# Contacts of a helical minibinder on a bacterial DUF433 domain

The target is a DUF433 domain-containing protein from Bacteria.

Target sequence: MRIQIPATVDLAKYIETSMFGDRPHIRGRRVPVATIVHSACSQQWGVSELAYQFSLSEAEVLAALLYYEEHKGDIEAQEMVYQAELDRMNGLYGKD

Starting minibinder sequence: YKKLKEWLAMHPSIQPSMQLDVANRIIREKDREKARIAIEVFSEIYEKETDIDIRVFARLAIMNLKRFLNQ

This is the structural model for those sequences.
Amino acid sequence: MRIQIPATVDLAKYIETSMFGDRPHIRGRRVPVATIVHSACSQQWGVSELAYQFSLSEAEVLAALLYYEEHKGDIEAQEMVYQAELDRMNGLYGKD
Amino acid sequence: YKKLKEWLAMHPSIQPSMQLDVANRIIREKDREKARIAIEVFSEIYEKETDIDIRVFARLAIMNLKRFLNQ
Repeated sequence: MRIQIPATVDLAKYIETSMFGDRPHIRGRRVPVATIVHSACSQQWGVSELAYQFSLSEAEVLAALLYYEEHKGDIEAQEMVYQAELDRMNGLYGKD
Repeated sequence: YKKLKEWLAMHPSIQPSMQLDVANRIIREKDREKARIAIEVFSEIYEKETDIDIRVFARLAIMNLKRFLNQ
């Protein structure tokens, strides 16, 4: 008798965290998971449009969306730190 | 203008997605002059760069800025 285990998406095939200060991103690309998710919300883009706009496969987009749901709290915390750093840099260069 | 161009030029090779984040910040501030300057800078980046991520995010930044200016 074969026991069929529900498929666990191997997100490591699509997502890595070894670059950009642990911001999760598409493996082999510099497209953060958070950026994909936030664009989906702000633009109301579906999977196919996200894939087109970011030049990703639909599998990569789906992996990013799933990863975000599984790591939402950590990703949002990281995004707060990233936005604070961006604000700090903007203050340095935007103020003359 | 000059410091804005230097700031925008510093990040595409390290974190291409910062182009989009900067554009969205300009839109949030509702600064139309910065938006026009940013479009010029990101357009130059898009035309000169060959890296797919740098070009993708330059294009997206330009798209958001142009949409903002049409409002």

All structures and outcomes below are computed, not measured: each comparison reflects how favourably a model judges the interface, and whether any of these designs really binds is unknown.

## The W45 and F54 surfaces under helix 4

The first candidate carries M63E, in helix 4 of the binder. By the model it is about as likely to bind as the parent sequence, which is retained. M63 rests against the target's W45, whereas E63 only grazes Q53. Two contacts elsewhere also disappear: the salt bridge from K3 to D96 and the hydrogen bond from R67 to Q43. The unchanged outcome suggests that the contact with W45 contributes little on its own.

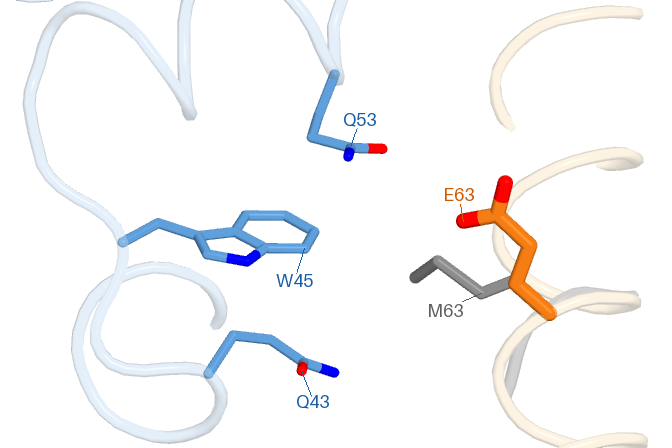
M63E, with the old side chain in gray, the new one in orange and the target's Q43, W45 and Q53 in blue. The close-ups each come from a single predicted structure, whose polar contacts are dashed; the discussion ignores those that don't recur across predictions.

The next candidate, F57Y, changes an aromatic residue further back along helix 4. It is less likely to bind, by the model, and F57 stays. In the parent sequence F57 sits against the target's V31, T35 and F54; Y57 keeps T35 and F54 but loses V31. The added hydroxyl makes the ring more polar, which probably suits this largely greasy pocket less well.

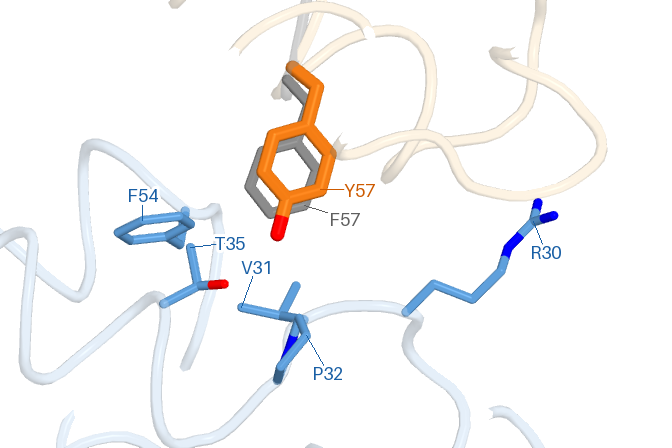
F57Y beside the target's R30, V31, P32, T35 and F54.

## Helices 1 and 2 around Y93

W7F shortens an aromatic side chain in helix 1. The modelled interface neither improves nor deteriorates appreciably, and the parent sequence keeps W7. The tryptophan lies against the target's M89, N90 and Y93, while the smaller phenylalanine reaches only M89 and Y93. Both residues are aromatic, which may be why the loss of N90 costs so little here.

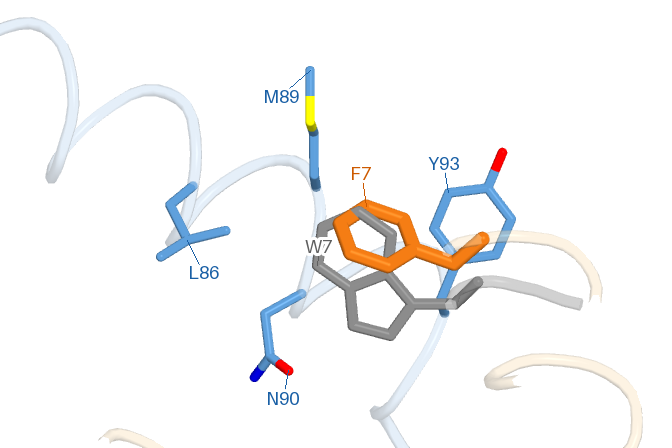
W7F beside the target's L86, M89, N90 and Y93.

E29F places an aromatic residue in helix 2, where E29 has no lasting contact with the target. Its predicted binding is level with that of the parent sequence, so E29 remains. F29 does find Y93, and K34 now touches that residue too. In exchange, K3 loses its salt bridge with D96, W7 its contact with Y93 and R25 its contact with N90. The new aromatic contact appears to be offset by these losses.

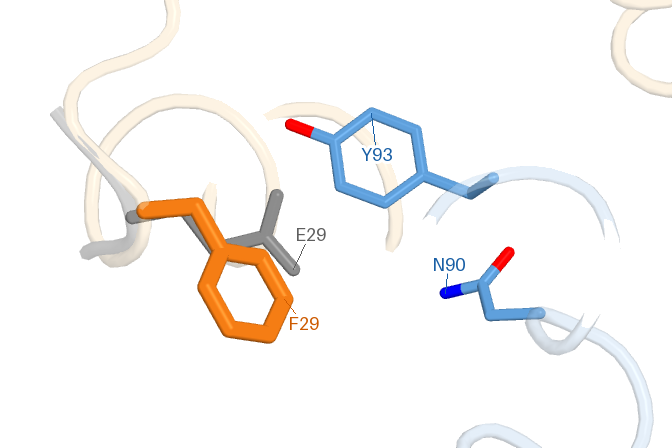
E29F beside the target's N90 and Y93.

## The target's arginine loop and the neighbouring E79

I52T lies at the start of helix 4. The model sees no real difference in binding, and I52 is kept. The isoleucine covers the target's R29 and S55; the smaller, more polar threonine makes only slight contact with the same two residues. This patch seems to tolerate a loss of greasy surface.

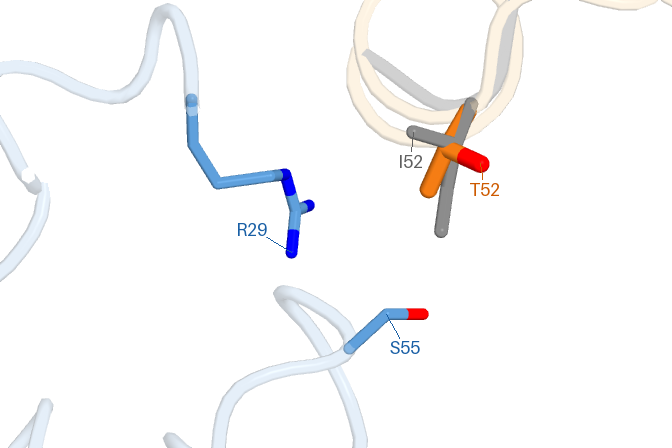
I52T beside the target's R29 and S55.

S17R exchanges a small polar residue in helix 2 for a long, positively charged one. The modelled interface improves, and R17 is carried forward into the new parent sequence. S17 touches only the target's P32. R17 keeps that contact, adds Y82 and forms a salt bridge with E79, although it also comes near the like-charged R23 of the target. R67 loses its hydrogen bond to Q43. The pairing of opposite charges with E79 is the likeliest source of the gain.

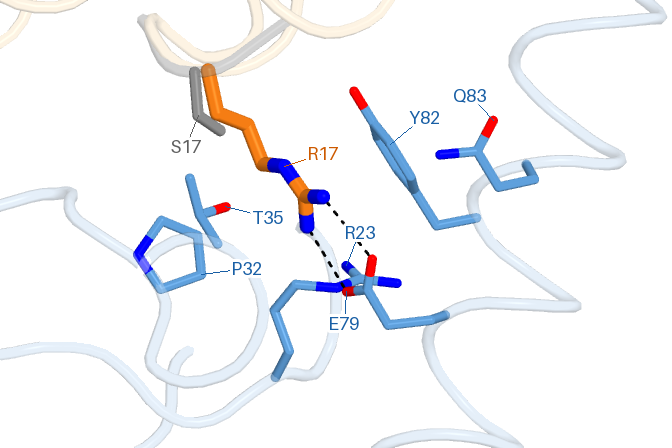
S17R beside the target's R23, P32, T35, E79, Y82 and Q83.

## Helix 2 and the end of helix 1

R28N is tested in the sequence that now carries R17. It is predicted to destabilize the complex severely, and R28 is retained. R28 has no lasting contact with the target, and with N28 the model no longer settles on a dependable docked arrangement. The contacts therefore do not explain the loss. The substitution does remove a positive charge, but its role here remains unclear.

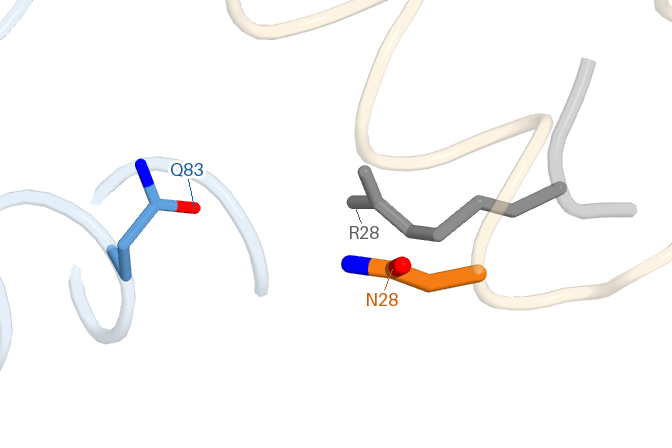
R28N near the target's Q83.

I14P falls at the end of helix 1. The complex is again far less likely to form, by the model, and I14 stays. The isoleucine rests on the target's F20; with P14 the predicted placement of the binder is too uncertain for its contacts to be read. Proline is smaller and more rigid, so it may serve poorly both as a partner for F20 and as part of the helix end.

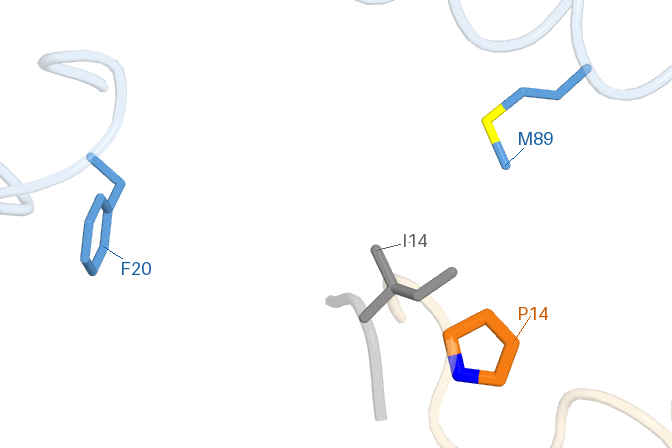
I14P near the target's F20 and M89.

## W7 and D21 against the helix from Y82 to Y93

W7F returns, now alongside R17. This time the modelled interface deteriorates greatly, and W7 is kept. In this parent sequence the tryptophan covers the target's L86 as well as M89, N90 and Y93. With F7 no reliable arrangement emerges. The smaller ring offers less surface, which may matter more in this context, but the contacts cannot say why the same substitution was tolerated earlier.

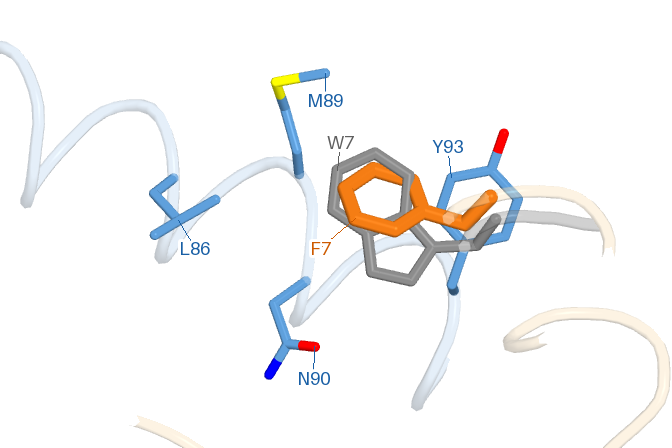
W7F laid onto the earlier design's pose, beside the target's L86, M89, N90 and Y93.

D21E keeps the negative charge in helix 2 but lengthens the side chain. By the model, binding becomes much less likely, and D21 remains. The aspartate forms a hydrogen bond to the target's Y82 and rests against both Y82 and L86. The docking of the E21 variant is not predicted with any confidence. Since the charge is unchanged, the extra length is the probable problem.

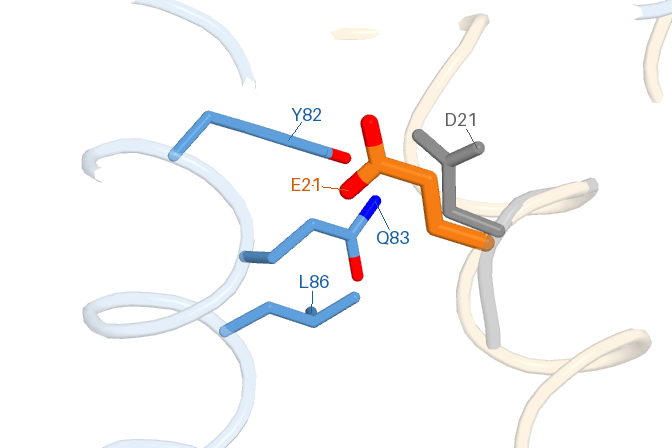
D21E laid onto the earlier design's pose, beside the target's Y82, Q83 and L86.

## Helix 4 from R30 to Q53

F57Y is also tried again with R17 present. It is predicted to weaken the complex, as before, and F57 is retained. Y57 now forms a hydrogen bond to the backbone of the target's R30 and keeps V31 and T35, but it gives up F54. Even with a new polar contact the tyrosine falls short, which fits the view that this pocket prefers a purely greasy ring.

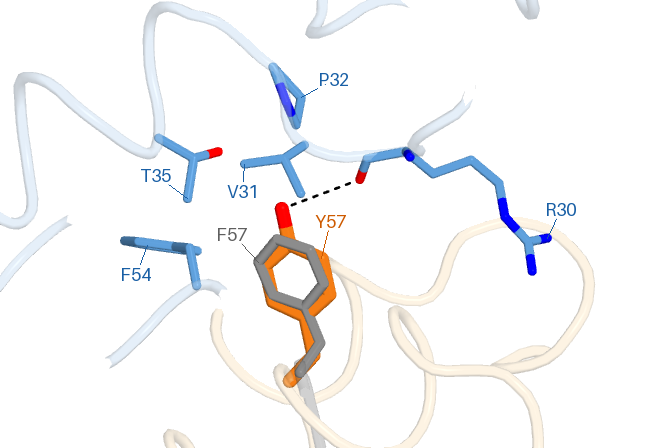
F57Y beside the target's R30, V31, P32, T35 and F54.

R59V replaces a charged residue of helix 4 with a small greasy one. The predicted loss of binding is large, and R59 is kept. The arginine makes hydrogen bonds to both the side chain and the backbone of the target's Q53. Valine's side chain cannot make either, which is a likely cause of the loss, though the model gives no trustworthy pose in which to check it.

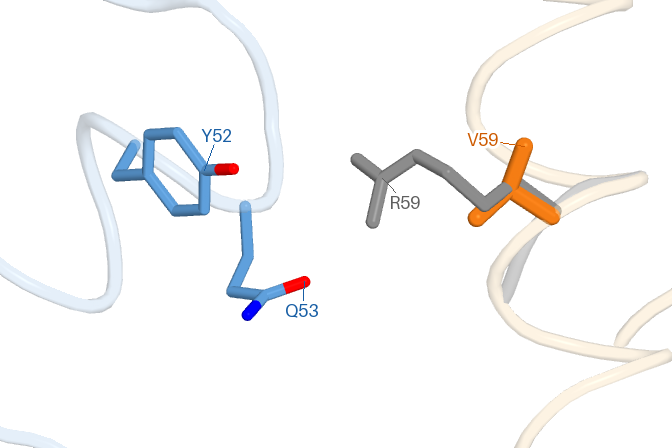
R59V laid onto the earlier design's pose, beside the target's Y52 and Q53.

D53G strips the side chain from a residue near the start of helix 4. The substitution is predicted to destabilize the complex strongly, and D53 stays. The aspartate forms salt bridges with the target's R29 and R30 and a hydrogen bond to the backbone of R30. Glycine has no charge to offer these two arginines, which probably accounts for much of the damage; the variant's own placement is unresolved.

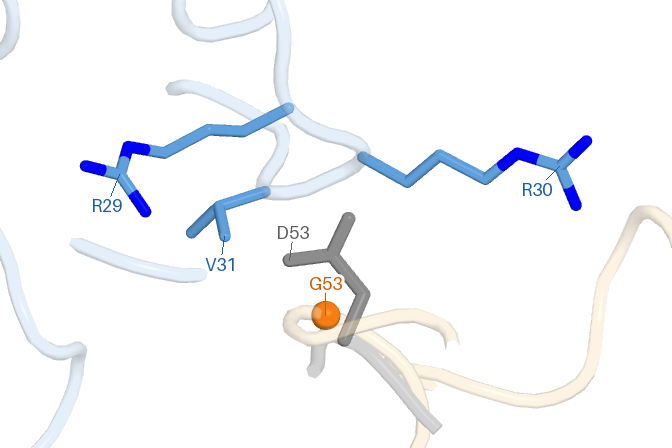
D53G near the target's R29, R30 and V31.

## The start of the chain, and Q53 once more

Y1H alters the first residue of the binder, which has no lasting contact in the parent sequence. The modelled interface improves by a wide margin, and H1 joins R17 in the new parent sequence. The visible changes are modest: H1 makes faint contact with the target's D96, R67 regains its hydrogen bond to Q43, and D53 loses its salt bridge with R30. Histidine can carry a positive charge, which would suit D96, but these contacts do not account for so large a gain.

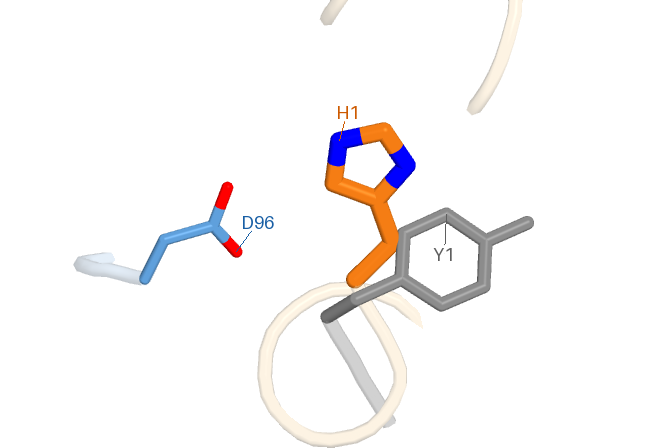
Y1H beside the target's D96.

R59K is a milder change at the position where valine was tried. It is less likely to bind than the parent sequence, by the model, so R59 is kept again. K59 only brushes the target's Q53 and makes neither of arginine's hydrogen bonds, while L60 gains contact with W45. Lysine preserves the positive charge, so charge alone does not seem to be enough here.

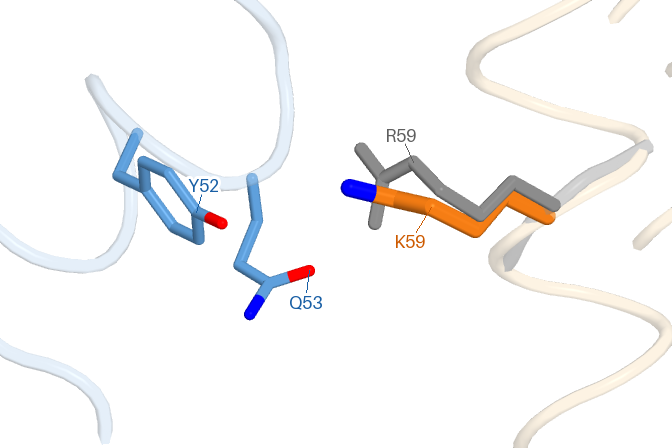
R59K beside the target's Y52 and Q53.

## Helix 1 and the loop after it

L4F enlarges a greasy residue in helix 1. The prediction barely moves, and L4 is retained. Both side chains rest on the target's G94, and no other contact changes. The bulk of the aromatic ring appears to bring nothing extra at this spot.

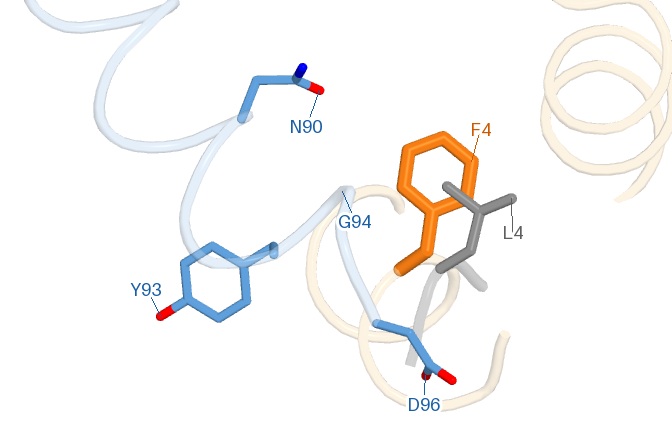
L4F beside the target's N90, Y93, G94 and D96.

Q15G removes a side chain from the loop between helices 1 and 2. The modelled interface deteriorates sharply, and Q15 remains. The glutamine lies against the target's F20, a contact that G15 cannot replace, although D53 regains its salt bridge with R30. Losing the side chain probably contributes, but this one contact seems too small to explain the whole effect.

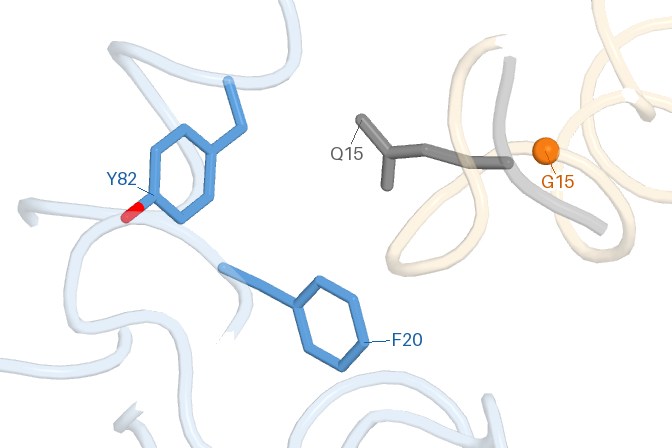
Q15G beside the target's F20 and Y82.

H11L puts a greasy residue in place of a polar one in helix 1. It is predicted to stabilize the complex, and L11 is carried forward with R17 and H1. Neither H11 nor L11 has a lasting contact with the target. The only recorded gain is that D21 now rests on L86, so the contacts leave the improvement largely unexplained.

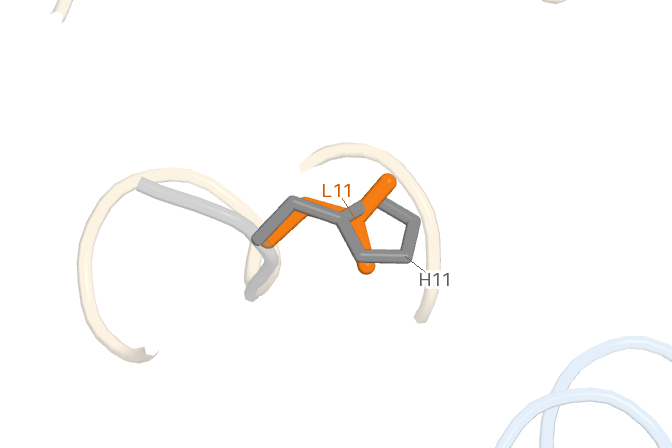
H11L, with no target residue close enough to be drawn.

## L60 over W45 and F54

L60Q makes a greasy residue of helix 4 polar. The model rates the two versions as equivalent, and L60 is kept. The leucine covers the target's W45, Q53 and F54. Q60 keeps F54 and forms a hydrogen bond to the backbone of Q53, but loses W45, and R67 loses its hydrogen bond to Q43. The new polar contact may roughly compensate for the lost greasy one.

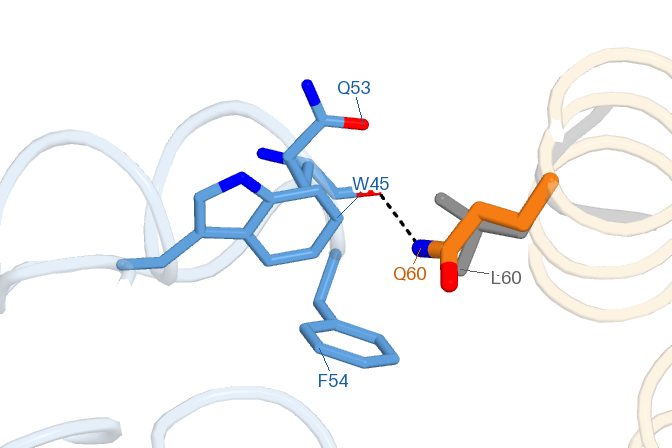
L60Q beside the target's W45, Q53 and F54.

## The resulting design and what this target favours

The best design overall is the parent sequence with R17, H1 and L11, and the model considers it far more likely to bind than the starting minibinder.

Final minibinder sequence: HKKLKEWLAMLPSIQPRMQLDVANRIIREKDREKARIAIEVFSEIYEKETDIDIRVFARLAIMNLKRFLNQ

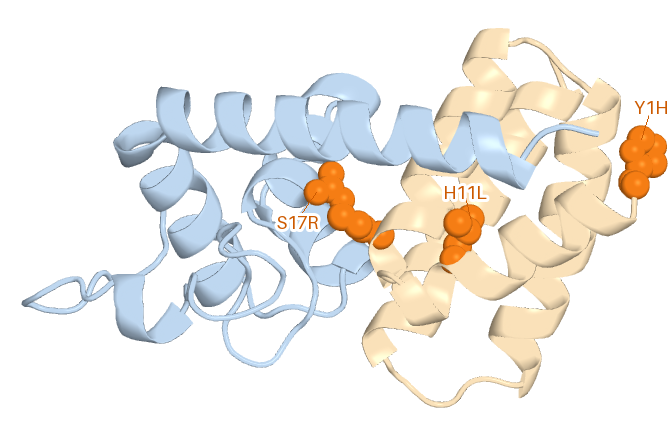
The whole final complex, with the target in pale blue, the binder in pale orange and the side chains that differ from the start as orange spheres.

In its predicted interface, H1 both touches D96 and forms a hydrogen bond to it, a firmer contact than when histidine was introduced.

The predictions favour a binder that answers each part of this surface with a different chemistry. Against V31, T35 and F54, position 57 calls for phenylalanine; tyrosine is worse in both contexts. Near M89, N90 and Y93, tryptophan at position 7 is the safer choice, since phenylalanine is neutral in one context and very damaging in another.

The polar positions look more exacting. An acid at position 53 suits R29 and R30, and aspartate at position 21 is preferred to the longer glutamate beside Y82 and L86. At position 59, arginine's hydrogen bonds to Q53 appear to matter, as neither lysine nor valine replaces it. A long positive residue at position 17 is favoured opposite E79.

Close to F20, the predictions advise against proline at position 14 and glycine at position 15. They also favour keeping R28, histidine at position 1 and leucine at position 11, although the contacts do not fully explain why. By contrast, positions 4, 29, 52, 60 and 63 tolerate the single substitutions tried there, so they seem to offer more freedom, at least for those changes.